# Fitting a helical minibinder to a cobinamide enzyme

How can a small helical protein grip a surface where acidic side chains and backbone groups lie among scattered hydrophobic residues? Covering the greasy spots sheds water, but polar groups buried along the way need new partners. This was the problem posed by a site on the bifunctional adenosylcobinamide kinase/adenosylcobinamide-phosphate guanylyltransferase from Oscillospiraceae. All structures and binding effects described here were computed, and none was measured.

Target sequence: MTLITGPAFQGKLEYSKKHWPESIEKYFDGEDCDYALAKGADVINNYHHLIRRLLDHSIDPVTYTDELIRINPCCVVIMNDIGSGVIPIEKKDRVWREAVGRCGCLIAEHADRVIRVMCGIPTALKGELP

Starting binder: GAREVVEKARAVVEEYGRLAQLPEEEIRRHKERLEAVAGDMREVSKAFHSIAMRIVRRGREKGIDMKEPKKKFYEVKLAIIAVLAEAYERAHQ

In silico complex, binder last:
Amino acid sequence: MTLITGPAFQGKLEYSKKHWPESIEKYFDGEDCDYALAKGADVINNYHHLIRRLLDHSIDPVTYTDELIRINPCCVVIMNDIGSGVIPIEKKDRVWREAVGRCGCLIAEHADRVIRVMCGIPTALKGELP
Amino acid sequence: GAREVVEKARAVVEEYGRLAQLPEEEIRRHKERLEAVAGDMREVSKAFHSIAMRIVRRGREKGIDMKEPKKKFYEVKLAIIAVLAEAYERAHQ
């Protein structure tokens, strides 16, 4: 499993397309994908938005993420870095921020590679760059 | 190579299919074996993915249309995911 993380709009999806060009066959966007079908994905973009949608529908994102890790070990997960910056005022946003952090750590623990992309420049946090 | 990995994947899927048809009580007795088969399937999934991606890359470098091979590789991936999903459900019942 590969985790690609970093701030919004830093070129994470473009980086993924460059190094795993054949992973486009089953691309899912966390903003609007079907939760069950996404578990079979080659790439899940915007995983932090998928987590918000899971929370909105009372689905435990940590349990969902644990299953994804176990059943789809070759998935590329792309998510924003949410835990830096101003702490949200609303409880809903704090719960979401915490859930993104927990799921990201869980993915990173089981991933073969963790890559942070900043301004289009990759840094390997775990494993080696492709 | 690639044929050997596909044959191993098929053999493991067939073994899991036989174990999964057992009565519930017998499944509990074979739980360790079911978990071992699921572990082997995860390693086979990783090996299959690596080989499939290498084949697609080489074909693309040679200018070969890889659309149909990619679809067939994805069908195998979904079959492996289905086995792993069933194993996950049984482990968490």
């Amino acid at each position: 499993m590969t985790l690609i993380t970093g701030p919004a709009f830093q070129g994470k999806l473009e980086y993924s397309k460059k190094h795993w060009p054949e992973s486009i066959e089953k691309y899912f966007d966390g903003e609007d994908c079907d939760y069950a079908l996404a578990k079979g994905a080659d790439v899940i973009n915007n995983y932090h938005h998928l987590i918000r949608r899971l929370l909105d529908h009372s689905i435990d994102p940590v349990t969902y993420t644990d299953e994804l890790i176990r059943i789809n070990p070759c998935c590329v997960v792309i998510m924003n870095d949410i835990g830096s910056g101003v702490i949200p005022i609303e409880k809903k946003d704090r719960v979401w921020r915490e859930a993104v952090g927990r799921c990201g750590c869980l993915i990173a623990e089981h991933a073969d590679r963790v890559i942070r992309v900043m301004c289009g420049i990759p840094t390997a946090l775990k494993g080696e760059l492709p | 190579g690639a044929r050997e990995v596909v044959e191993k994947a098929r053999a493991v899927v067939e073994e899991y299919g036989r174990l999964a048809q057992l009565p519930e009580e017998e499944i509990r007795r074979h739980k360790e074996r079911l978990e071992a088969v699921a572990g082997d399937m995860r390693e086979v999934s990783k090996a299959f993915h690596s080989i499939a991606m290498r084949i697609v890359r080489r074909g693309r470098e040679k200018g070969i249309d890889m659309k149909e091979p990619k679809k067939k590789f994805y069908e195998v991936k979904l079959a492996i995911i289905a086995v792993l999903a069933e194993a996950y459900e049984r482990a968490h019942q």

The 93-residue binder met the target through helices 3 and 4. Each round tested replacements on the best design so far, called the parent.

## Round 1: M53K/A85R

M53K/A85R was predicted to strengthen binding, and this design became the parent. On helix 3, Met53 had rested against target Glu22, whereas Lys53 lay along target Ile24 and formed a salt bridge with Glu25. On helix 4, Arg85 kept alanine's contact with target Ile71 and paired with Glu67, despite approaching the target's positive Lys39. Both replacements offered charge partners to acidic residues, so either could have helped.

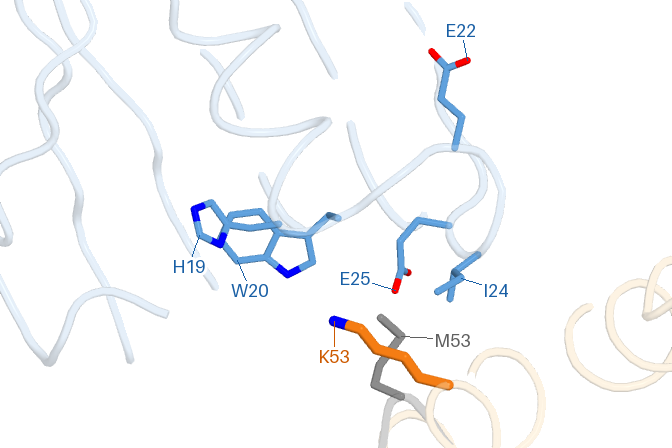
M53K beside target Glu22, Ile24 and Glu25, with the old side chain gray, the new one orange and target residues blue. Throughout, dashed lines are the polar contacts of just the one model drawn; the text goes by what most predictions agree on, which may be fewer bonds.

## Round 2: K70M/K77Q

With K70M/K77Q, the modelled interaction got much weaker, and no reliable complex emerged. In helix 4, Lys70 had hydrogen-bonded to the backbone of target Glu22 and Ser23. Lys77 had bonded to target Gly40, Ala41 and Asn72 and formed a salt bridge with Asp42. Methionine cannot donate such hydrogen bonds, and glutamine lacks the charge.

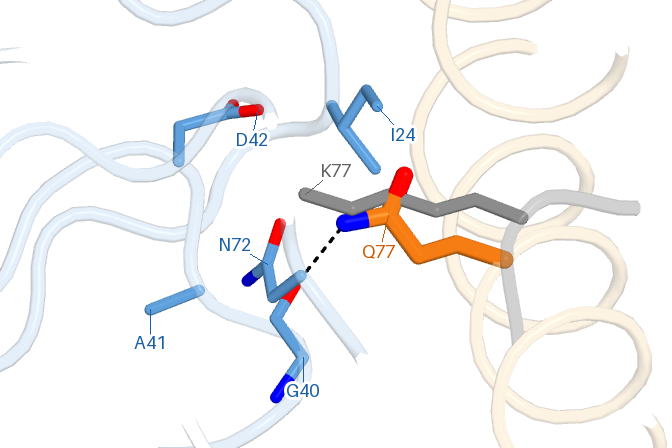
K77Q near target Gly40, Ala41, Asp42 and Asn72.

## Round 3: H49Y/R57F

H49Y/R57F, both in helix 3, was expected to reduce affinity sharply. Tyr49 touched target Cys74 as histidine had, but Phe57 lost arginine's contact with target Ile24. Binder Arg42 and Lys77 also lost hydrogen bonds, suggesting a disturbance beyond the replaced positions.

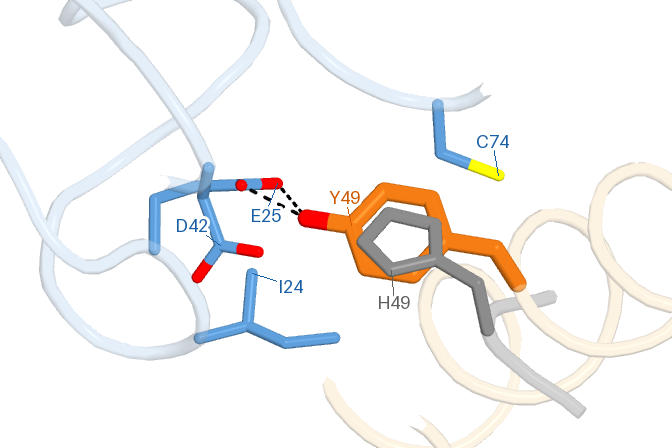
H49Y with target Glu25, Asp42 and Cys74.

## Round 4: K46L/K53R

K46L/K53R was predicted to be deleterious. Leu46 preserved lysine's helix 3 contacts with target Pro73 and Cys74. Arg53, however, lay against target Trp20, giving up Ile24 and the Glu25 salt bridge. That lost pairing was a plausible cause, even though the positive charge remained.

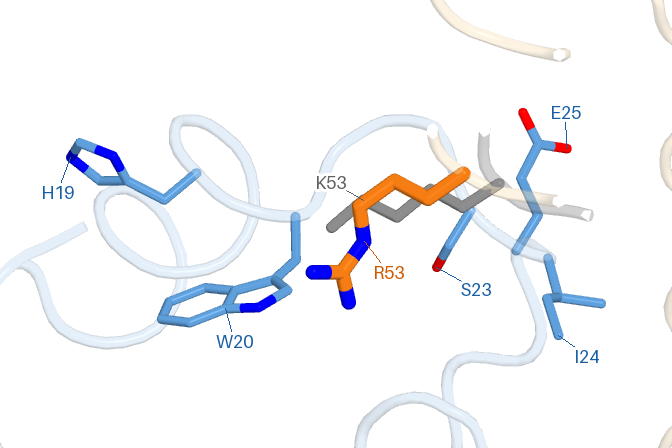
K53R among target Trp20, Ile24 and Glu25.

## Round 5: R18K

R18K was expected to enhance affinity and was carried forward. Neither side chain at this helix 1 position made lasting contact with the target. Binder Lys53 gained some packing against target Glu25, but the contacts offered no direct explanation.

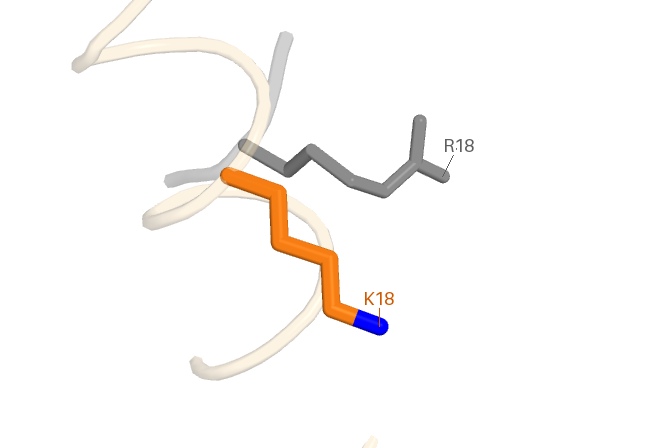
R18K, with no target residue close enough to draw.

## Round 6: V56T/L78Q

V56T/L78Q was predicted to weaken binding greatly. Val56 in helix 3 had nestled against target Ile24, which threonine only grazed. Position 78 in helix 4 just brushed target Gly40 before and after, while binder Tyr74 lost its packing there. Making these side chains polar may have loosened the hydrophobic fit.

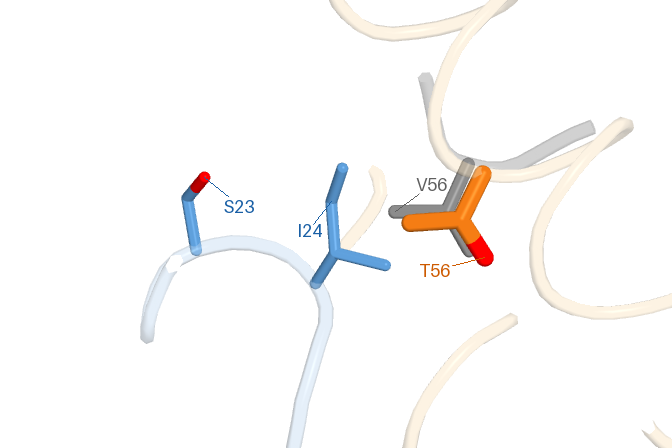
V56T next to target Ser23 and Ile24.

## Round 7: H49W/Y88W

The modelled interaction became far weaker with H49W/Y88W, leaving the binder's placement uncertain. His49 had touched target Cys74, and Tyr88 in helix 4 had leaned on target Arg70. Tryptophan may have been too bulky at either position.

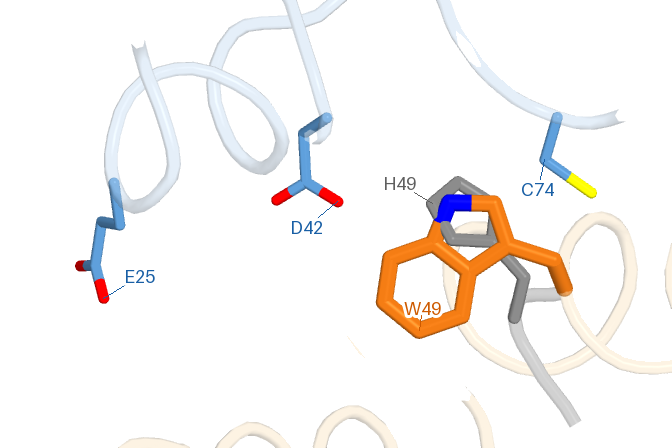
H49W near target Glu25, Asp42 and Cys74.

## Round 8: K46R/Y74E

K46R/Y74E was expected to reduce affinity. Arg46 retained the contacts with target Pro73 and Cys74. In helix 4, Tyr74 had covered target Lys26 and Gly40 and hydrogen-bonded to the Gly40 backbone. Glutamate exchanged this for a salt bridge with Lys26 while approaching the target's negative Asp42, apparently a poor trade.

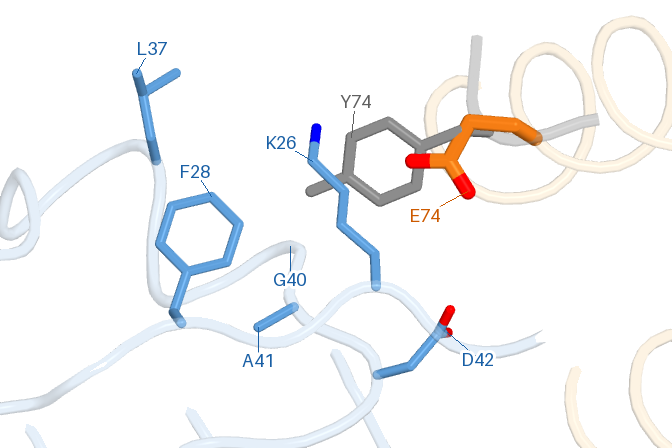
Y74E with target Lys26, Gly40 and Asp42.

## Round 9: G17A/H30E

G17A/H30E was predicted to be beneficial and gave the new parent. These positions, in helices 1 and 2, had no persistent target contacts before or after. Elsewhere, binder Tyr88 gained a hydrogen bond to target Asp66 and contact with Glu67, while binder Lys77 lost its bond to target Gly40. Alanine favors helices more than glycine does, but any such indirect benefit remained conjecture.

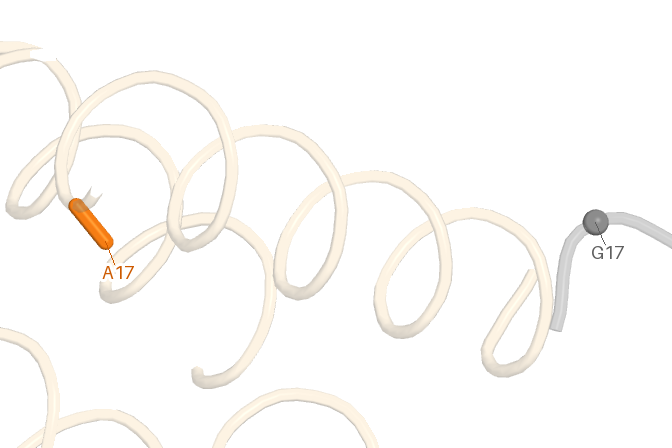
G17A, with the old binder overlaid on the new pose and no target residue near enough to draw.

## Round 10: K53E/K77R

K53E/K77R was predicted to be strongly deleterious, with no dependable binding arrangement. The lysines had formed salt bridges with target Glu25 and Asp42, respectively. Glu53 would probably repel its former partner, so the pair could not show whether arginine alone was tolerated at 77.

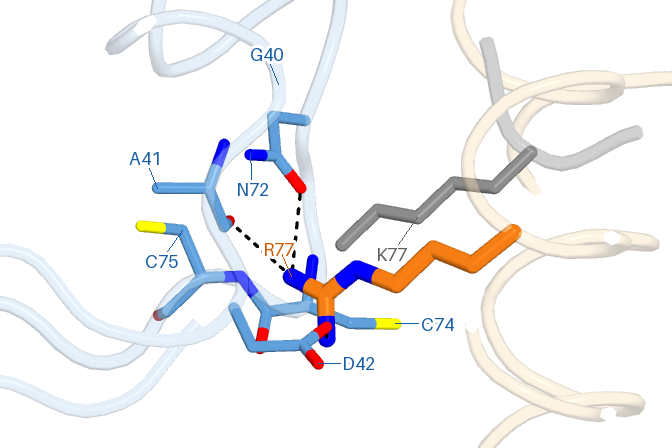
K77R near target Ala41, Asp42 and Asn72.

## Round 11: I81R

I81R alone made the modelled interaction much weaker, and the complex could not be predicted with confidence. Ile81 in helix 4 had sat against target Gly40, Ile71 and Asn72. A long, charged side chain probably fitted badly in this partly hydrophobic spot.

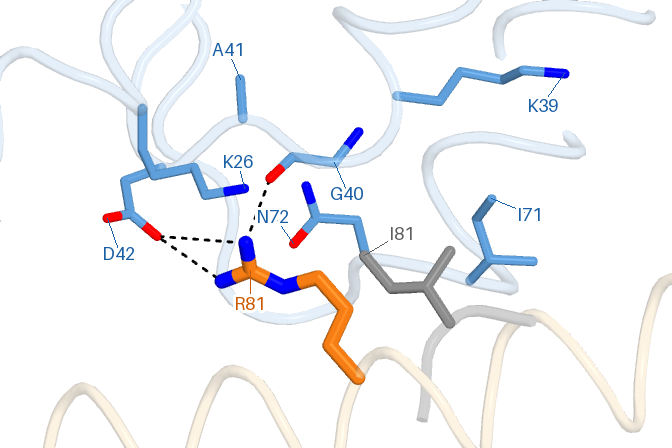
I81R among target Gly40, Ile71 and Asn72.

## Round 12: K77F/L78T

A large drop in affinity was expected from K77F/L78T. Neither new residue held a target contact. Phenylalanine could reproduce neither lysine's salt bridge with target Asp42 nor its hydrogen bond to the Ala41 backbone, and binder Lys53 also lost its salt bridge.

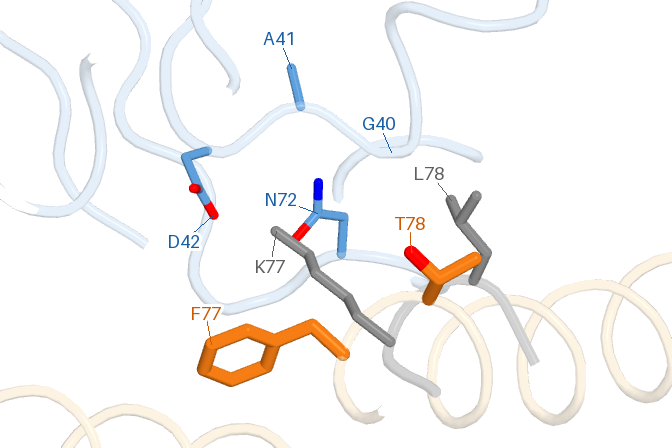
K77F/L78T with target Gly40, Ala41, Asp42 and Asn72.

## Round 13: H49F/R60K

H49F/R60K was predicted to weaken binding. Lys60 in helix 3 kept arginine's contacts with target Ser23. Phe49 still touched target Cys74 but lacked the hydrogen bond that histidine made to Glu25 in this parent. That loss may have mattered, as may the lost bond between binder Lys70 and target Glu22.

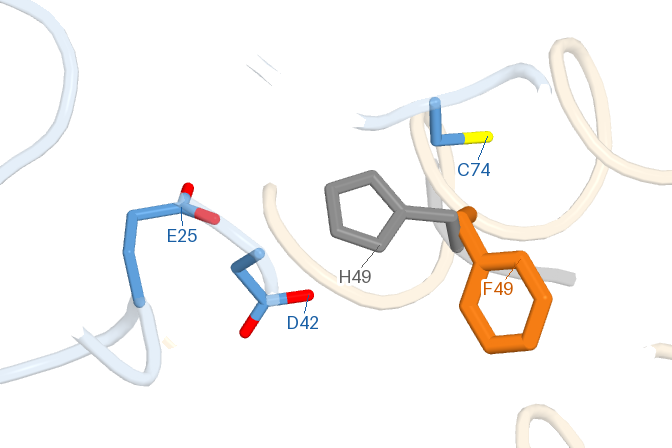
H49F beside target Glu25, Asp42 and Cys74.

## Round 14: R57Q/Y88T

R57Q/Y88T was expected to reduce affinity substantially. Arg57 had only skimmed target Ile24, and glutamine made no lasting contact. Tyr88 had spanned target Asp66, Glu67 and Arg70, hydrogen-bonding to Asp66. Threonine reached only Arg70, suggesting that its hydroxyl sat on too short a side chain.

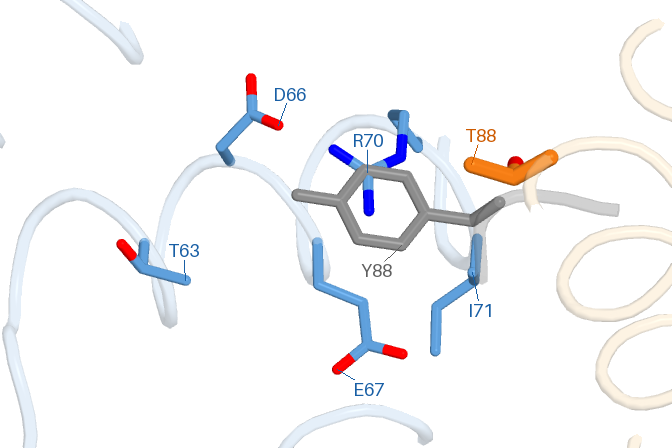
Y88T facing target Asp66, Glu67 and Arg70.

## Round 15: R42L/K70Q

With R42L/K70Q, the modelled interaction weakened markedly. Binder Arg42, in helix 3, had hydrogen-bonded to the backbone of target Ile69 and Arg70; leucine merely touched target Pro73. Gln70 kept its bond to target Ser23 but lost the one to Glu22. Both replacements thus removed positive groups that had engaged the target's backbone.

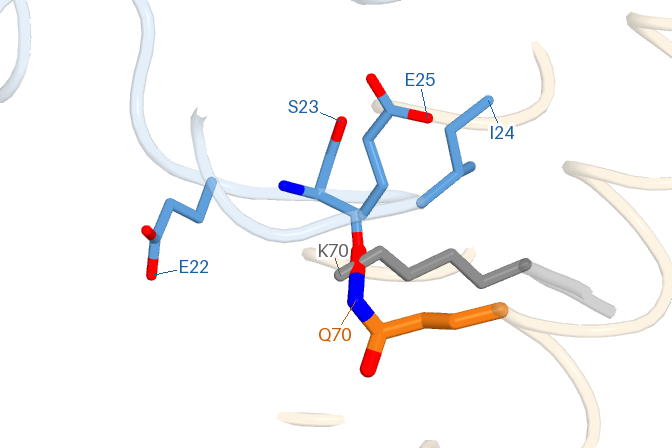
K70Q near target Glu22, Ser23 and Ile24.

## Round 16: K77E

K77E on its own was predicted to weaken binding severely, and no convincing complex formed. Lysine had paired with target Asp42 and bonded to the Ala41 backbone. A carboxylate would likely repel that acid and could not donate the hydrogen bond.

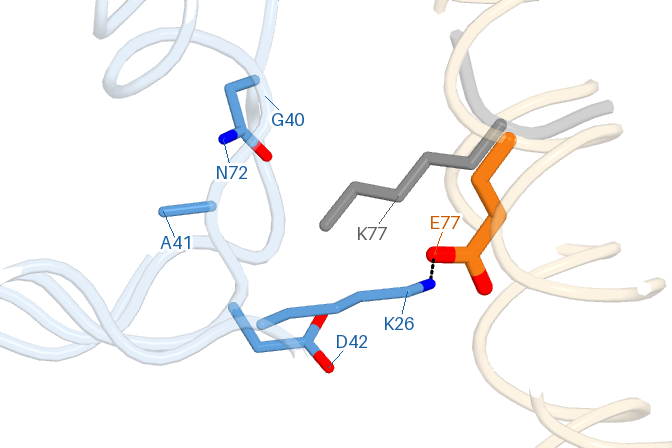
K77E with target Gly40, Ala41 and Asp42.

## Round 17: R85W/Y88R

R85W/Y88R was predicted to be highly deleterious, leaving the docking unresolved. Tryptophan could not replace arginine's salt bridge with target Glu67. Arg88 might have suited target Asp66, but it removed the aromatic ring and placed positive charge near target Arg70.

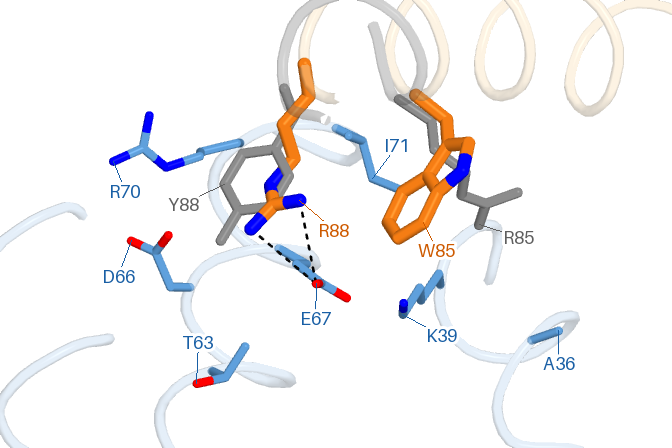
R85W/Y88R near target Asp66, Glu67, Arg70 and Ile71.

## Round 18: R42L/Y88V

R42L/Y88V was expected to lower affinity greatly. Leu42 again traded backbone hydrogen bonds for contact with target Pro73. Val88 touched target Arg70 but lost Asp66 and Glu67, so both replacements shed polar interactions.

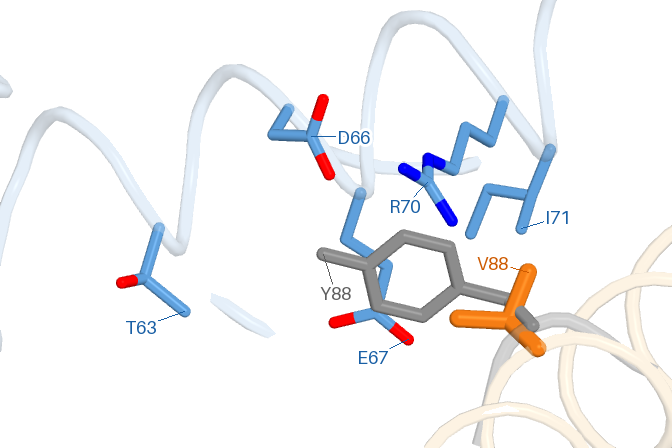
Y88V beside target Asp66, Glu67 and Arg70.

## What the predictions favor

The best design came from round 9 and carried G17A/R18K/H30E/M53K/A85R. Its interface was modelled with confidence, and its predicted binding was much stronger than the starting binder's.

Final binder: GAREVVEKARAVVEEYAKLAQLPEEEIRREKERLEAVAGDMREVSKAFHSIAKRIVRRGREKGIDMKEPKKKFYEVKLAIIAVLREAYERAHQ

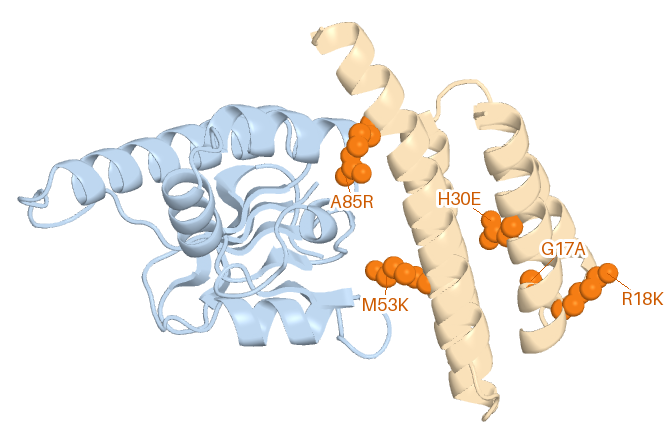
The final complex, with the target pale blue, the binder pale orange and side chains changed from the start as orange spheres.

The predictions favored positive side chains facing the target's acids: binder Lys77 at Asp42, Lys53 at Glu25 and Arg85 at Glu67. They also favored a compact hydrophobic residue, binder Ile81, against target Gly40, Ile71 and Asn72. Single replacements supported Lys77 and Ile81 most directly.

Evidence from paired replacements suggested keeping hydrogen-bond donors at binder Arg42, His49 and Lys70, valine at 56, and tyrosines at 74 and 88, which combined broad contact with a hydrogen bond. The changes to avoid were acids near target Glu25 or Asp42, charge at binder position 81, larger rings at 49, and short side chains at 88.